Refining a minibinder against a Methanomicrobiales nucleotidyltransferase domain-containing protein

Target sequence: MDEIRAFASVVRARFRIDRIILFGSVASGTLHEGSDIDLIVVGDFSGRFHQRIAALLDLTDLPVEPLCYTPEEFRHLLDEQNTFILSALSEGIDL

Starting binder, 72 residues: PTPEELAEIYYEQFLNLFRKKSEENSDPNLLRTYKDFPDKIEDAYEDFRKGEFPAVLAARLIRKVIEYIAPL

Predicted starting complex, target first:
């Protein structure tokens, strides 16, 4: 957990971030060997979705799997009650 | 398999999963979930095919999206 929160601080130092949400097996405590660190990151990203992800992966050697949304994109997903986003938020931990 | 081969395999698996979920489910919230990811996956796959995005990262992203949507 300390390493994950340290990564969140590095991301906040590099980008203007609204939220970082830890979800998936790490958040639920169902850890196993090879578990990924699943993150939703909401911030002032530019560029294509996969390019934002690559930029975050360059900041750490941790096995993070970040999904990076702009605040507009994230608000839209919430307004449409996107099932994946709602599920992640229901069990997620804000970092 | 090579990262390039994995990206191709996972992309085909994603398209099959998306088609199956769309055919099996009429819930608007699930259909919107499926619609959001296809464009993002297509963008990543397209850039990989052009040599503009690493195959290993494309394969990694597509695999994770499959894992996120398969249980929905």
């Amino acid at each position: 957990m300390d390493e994950i929160r340290a990564f969140a601080s590095v991301v906040r130092a590099r980008f203007r971030i609204d939220r970082i949400i830890l979800f998936g097996s790490v958040a639920s405590g169902t850890l196993h060997e090879g578990s990924d660190i699943d993150l939703i990151v909401v911030g002032d990203f530019s560029g294509r979705f996969h390019q934002r992800i690559a930029a975050l992966l360059d900041l750490t050697d941790l096995p993070v799997e970040p999904l990076c949304y702009t605040p507009e994109e994230f608000r839209h997903l919430l307004d449409e009650q996107n099932t994946f986003i709602l599920s992640a938020l229901s069990e997620g931990i804000d970092l | 398999p090579t990262p390039e081969e994995l990206a191709e395999i996972y992309y085909e698996q994603f398209l099959n999963l998306f088609r199956k979920k769309s055919e099996e489910n009429s819930d608007p919230n699930l259909l919107r979930t499926y619609k959001d990811f296809p464009d993002k996956i297509e963008d990543a796959y397209e850039d990989f095919r052009k040599g503009e995005f690493p195959a290993v990262l494309a394969a990694r992203l597509i695999r994770k999206v499959i894992e996120y949507i398969a249980p929905l």

The target is a nucleotidyltransferase domain-containing protein from Methanomicrobiales. Its site includes a helical patch around F49, H50 and I53 with R48 alongside, an acidic group of D36, D38 and E65, and a nonpolar surface of F23, L67 and F84 next to the stretch from E80 to T83. The binder meets these with its second and third helices and the loop between them. All structures and outcomes here are computed predictions, and no binding has been measured.

1. With K40→Y in binder helix 2, the predicted effect is negative. Tyrosine lies against target F49 just as lysine does, so the ring finds no new partner. Elsewhere, polar links form to target E80 and N82, but binder D36 leaves target L77 and binder L61 leaves target I53.

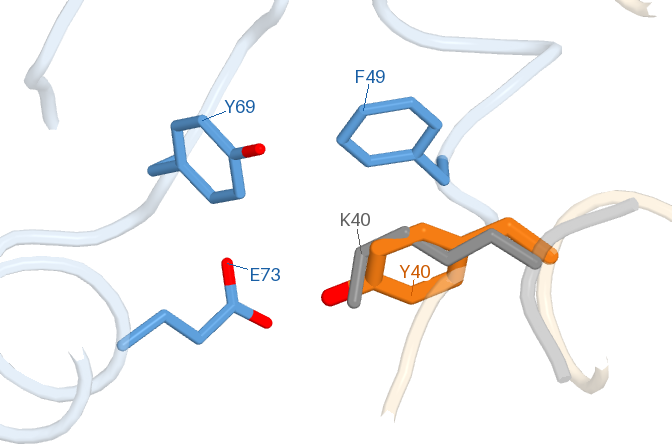
K40→Y is shown with the old side chain in gray, the new one in orange, and target F49, Y69 and E73 in blue. These views use one predicted model apiece and draw its polar contacts as dashes; the text counts only contacts that most of the models share.

2. N29→F/V56→K leaves predicted binding about the same. In helix 2, asparagine rests against target Q81, whereas phenylalanine has no lasting contact. Binder position 56, in helix 3, engages the target in neither form. The starting design remains the running best.

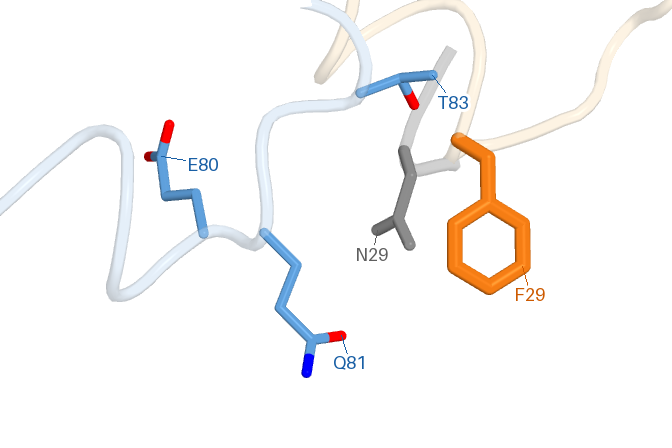
N29→F is shown with target E80, Q81 and T83.

3. The modelled interface deteriorates with Y68→R/I69→V in helix 3. Tyrosine nestles among target F23, L67 and F84 and hydrogen-bonds to target D38. Arginine forms a salt bridge with D38 and bonds to the backbone of target E65, but gives up F23. Position 69 makes no stable contact, so the missing ring is the likelier cause, though this trial cannot separate the replacements.

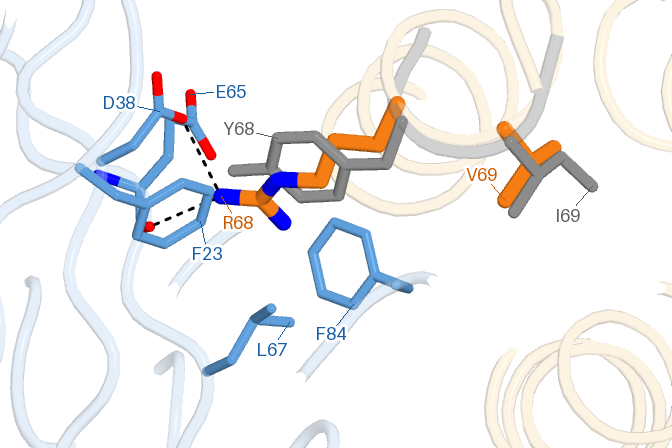
Y68→R/I69→V appears with target F23, D38, E65, L67 and F84.

4. K40→F/Y68→I is computed to be strongly unfavorable. Phenylalanine keeps the contact with target F49, but isoleucine retains only target F84 from the tyrosine's partners and cannot hydrogen-bond to D38 through its side chain. Binder R60 also loses its packing against target L57 and E65. Isoleucine is probably too short here, although either replacement may contribute.

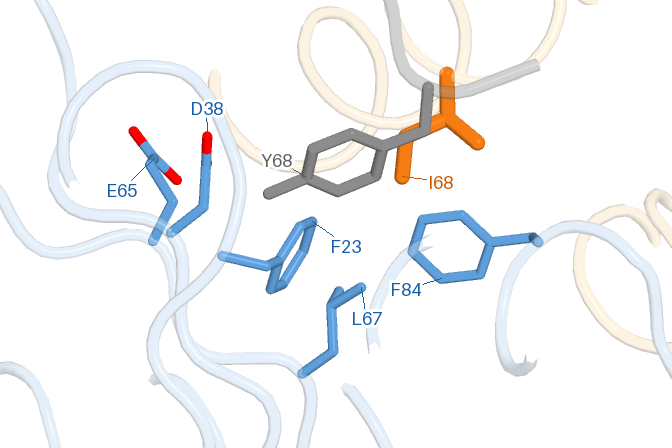
Y68→I is drawn with target F23, D38, E65, L67 and F84.

5. Predicted binding is much weaker with F53→D, in the loop between helices 2 and 3. Phenylalanine lies against target H50. The aspartate variant cannot be placed reliably on the target, so its contacts are unknown. A small charged group is plausibly a poor substitute for a broad ring covering the histidine.

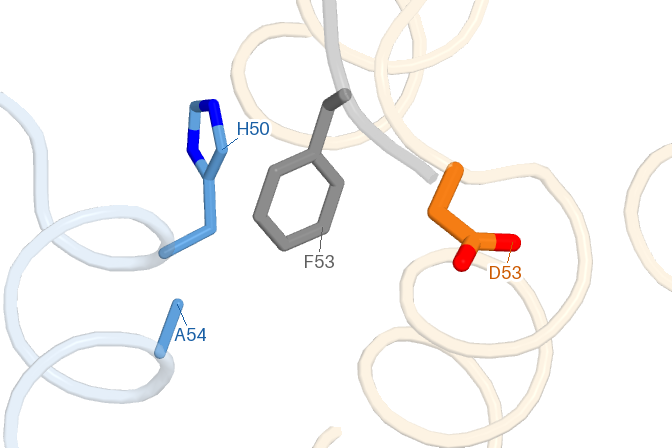
F53→D is laid onto the earlier design's pose, with target H50 and A54.

6. F53→I, at the same loop position, has a negative predicted effect. Isoleucine still touches target H50, and binder D47 gains packing against target R48 and H50, but binder L61 loses target I53. Together with the aspartate result, this suggests that nonpolar bulk does part of the job and that a flat aromatic face does it better.

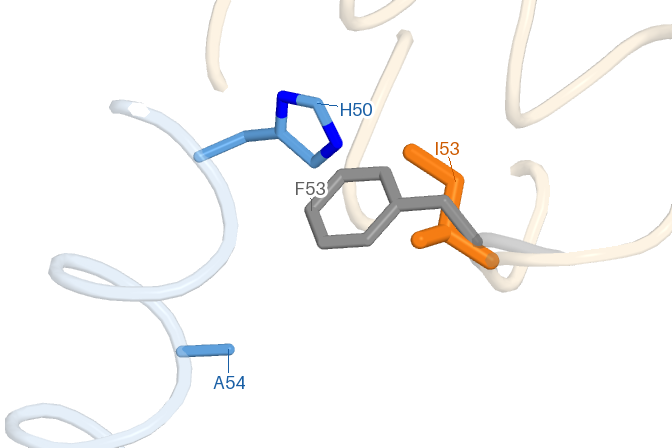
F53→I is shown with target H50 and A54.

7. With K64→F/Y68→F in helix 3, the modelled interface deteriorates sharply. Lysine forms salt bridges with target D36 and D38, while its replacement merely rests against target D38, E65 and L67. At binder position 68, phenylalanine keeps target F23 and F84 but loses L67 and the hydrogen bond to D38. The target's carboxylates probably suffer from losing their polar partners, though each replacement's share is unknown.

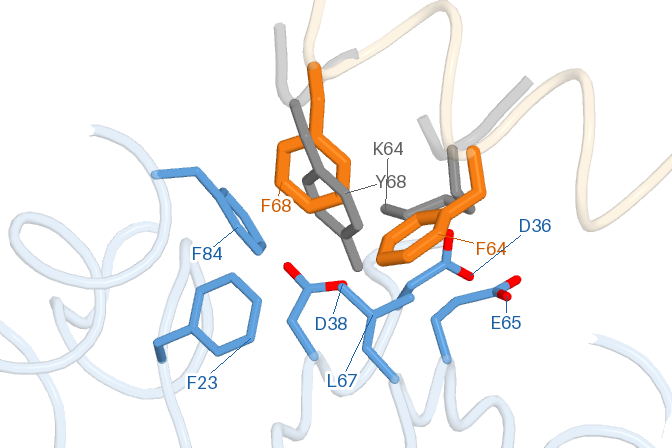
K64→F/Y68→F appears with target F23, D36, D38, E65, L67 and F84.

8. E42→S/E52→K improves the modelled interface, and both replacements pass into the running best. Neither position, in helix 2 and the following loop, holds a target contact before or after. Binder T33 gains target F84, while binder D36 loses target L77. A less negative binder may suit this acidic target, but the contacts do not establish that, and neither replacement can be credited alone.

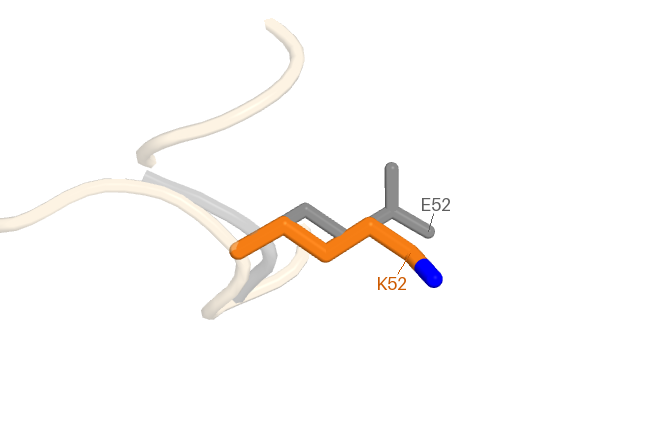
E52→K is shown with no target residue close enough to draw.

9. N29→F on its own is computed to be strongly unfavorable. Both side chains only graze target E80, Q81 and T83, and the differences appear elsewhere. Binder L30 loses target T83, binder T33 loses target F84, and a salt bridge from binder R63 to target D36 disappears. Despite new contacts with target T83 and L77, the ring may unsettle this end of helix 2 in the current design.

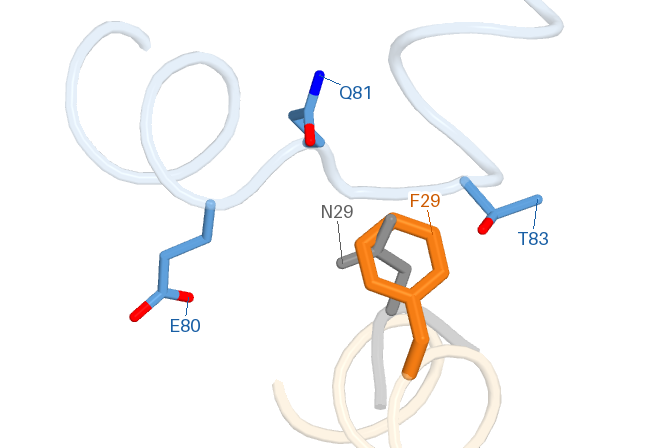
N29→F is drawn with target E80, Q81 and T83.

10. Predicted binding is weaker with V56→K. Neither side chain settles against the target, and binder D36 regains target L77, so the contacts do not explain the result. Both replacements from trial 2 are now unfavorable singly, although the pair is neutral in the starting design. Effects evidently need not add up or transfer between designs.

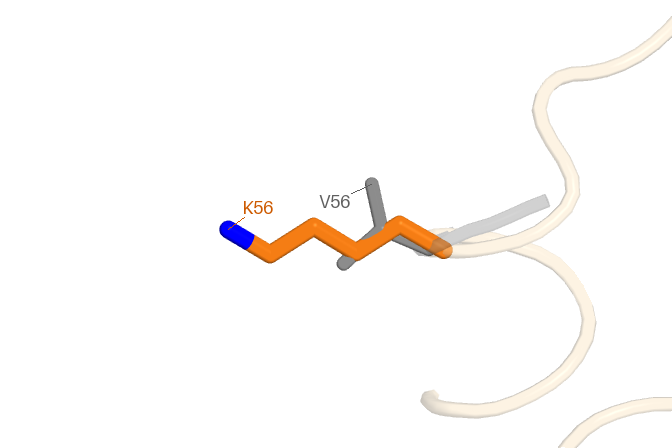
V56→K appears with no target residue near enough to include.

11. For K40→H, the predicted effect is strongly negative. Histidine keeps the contact with target F49, while binder R63 loses its salt bridge to target D36. Every ring tried at position 40 touches F49, yet none of those designs improves. Lysine's flexible chain or positive charge may be what matters.

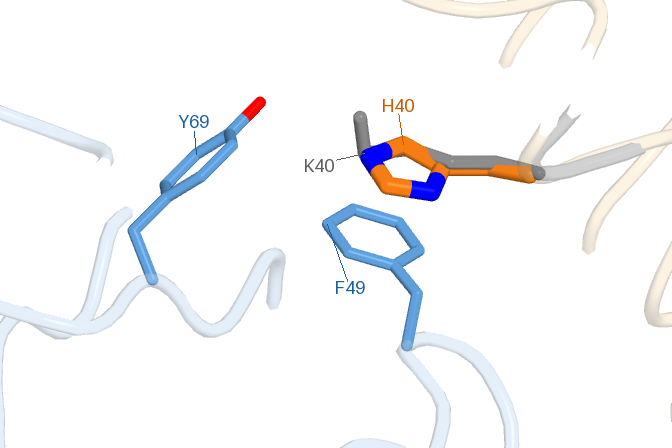
K40→H is shown with target F49 and Y69.

12. The modelled interface deteriorates with K20→R/N29→F. Position 20, in helix 1, has no lasting target contact in either form, and the phenylalanine only brushes target E80. As in trial 9, binder L30 loses target T83 and binder R63 loses target D36, while here binder T33 also stops resting on target N82. The recurring losses point toward N29→F as the cause.

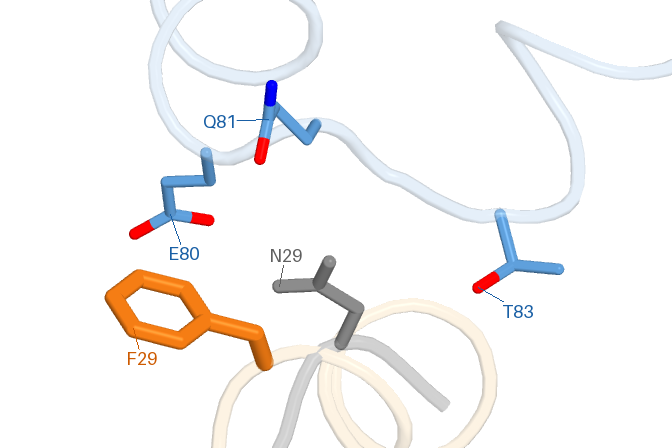
N29→F appears with target E80, Q81 and T83.

13. R60→K in helix 3 is computed to be unfavorable. Arginine lies against target L57 and E65, forms a salt bridge with E65 and hydrogen-bonds to the backbone of target V64. Lysine preserves only the E65 interactions. Charge alone seems insufficient where arginine's longer reach and broad guanidinium group can serve several partners.

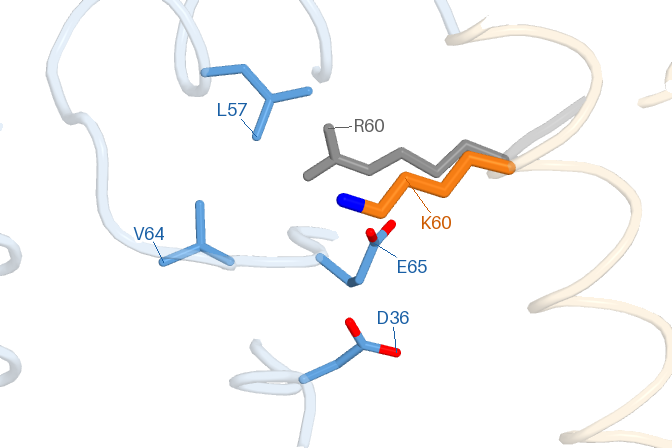
R60→K is drawn with target D36, L57, V64 and E65.

14. With P38→K in helix 2, predicted binding is stronger, and this design becomes the running best. Neither residue holds a target contact, but neighboring binder F37 gains target L67, and binder L57 gains target A54. Proline lacks the backbone NH used in helical hydrogen bonding, so its removal may let the helix sit better. The added positive charge could also help.

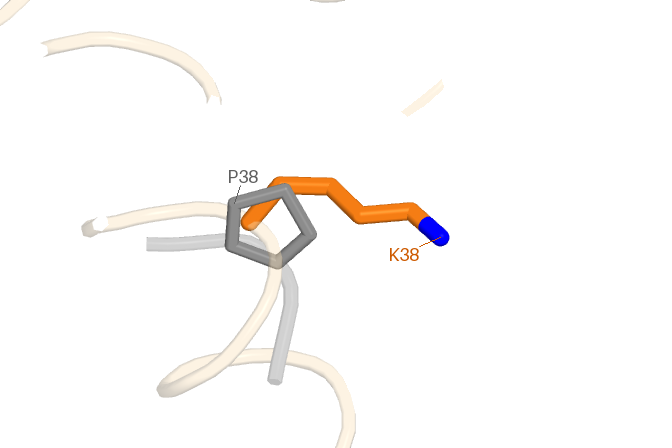
P38→K is shown with no target residue close enough to draw.

15. I69→V alone has an essentially neutral predicted effect and is not kept. Neither side chain engages the target. Elsewhere, contacts with target T83 are gained, while some with target E80, A54 and D36 are lost. This supports Y68→R as the cause of the decline in trial 3, although the surrounding design differs.

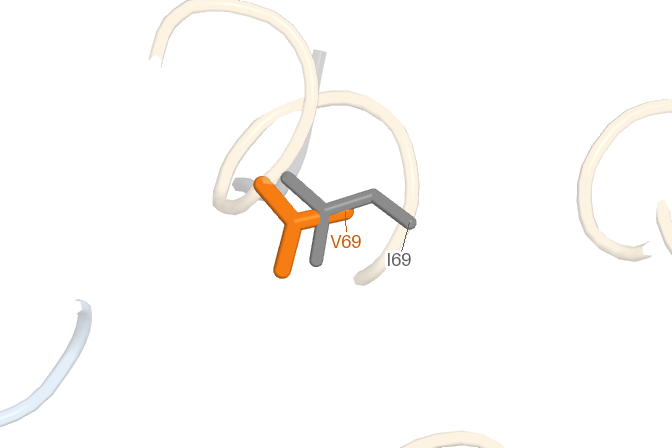
I69→V appears with no target residue near enough to include.

16. Predicted binding is about unchanged with R63→H in helix 3, and the running best keeps its arginine. Histidine gives up the salt bridge to target D36 and finds no other partner. That bridge appears dispensable, perhaps because binder K64 also pairs with the same aspartate.

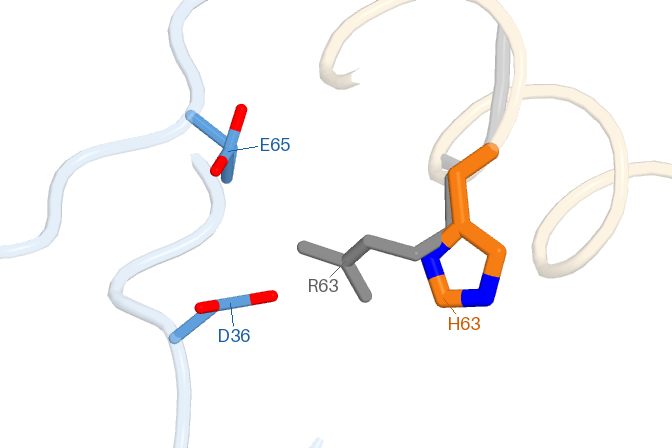
R63→H is drawn with target D36 and E65.

The best design overall carries P38→K/E42→S/E52→K. Its modelled interface is much improved over the start and is predicted with confidence.

Final sequence: PTPEELAEIYYEQFLNLFRKKSEENSDPNLLRTYKDFKDKISDAYEDFRKGKFPAVLAARLIRKVIEYIAPL

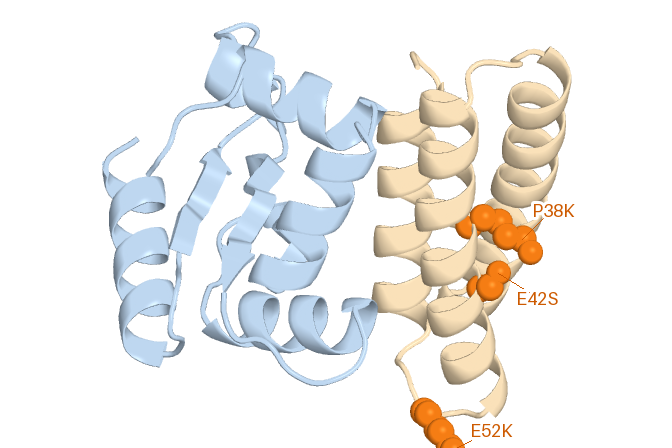
The whole final complex is shown with the target in pale blue, the binder in pale orange and the side chains of P38→K/E42→S/E52→K as orange spheres.

For this target, the predictions favor a third helix that offers both polar partners and packing. Binder Y68 supplies a ring for target F23, L67 and F84 and a hydroxyl for target D38. Binder K64 supplies a positive charge for target D36 and D38, though both binder positions are tested only in paired replacements. At binder position 60, arginine spans target L57, V64 and E65. Across the helical patch, the predictions favor an aromatic F53 against target H50 and a flexible K40 against target F49. Binder D43 and D47 pair with target R48, and binder L30, T33 and F37 cover the area of target T83 and F84, but no trial varies them.

The predictions disfavor rings at binder position 40, phenylalanine at 29 in the improved design, loss of the ring at 53 or 68, and nonpolar groups in place of the partners of the target's aspartates. The computed gains come from positions without direct target contact, through replacing a helical proline and a pair of glutamates. Added positive charge is no general recipe, however, since V56→K alone weakens predicted binding.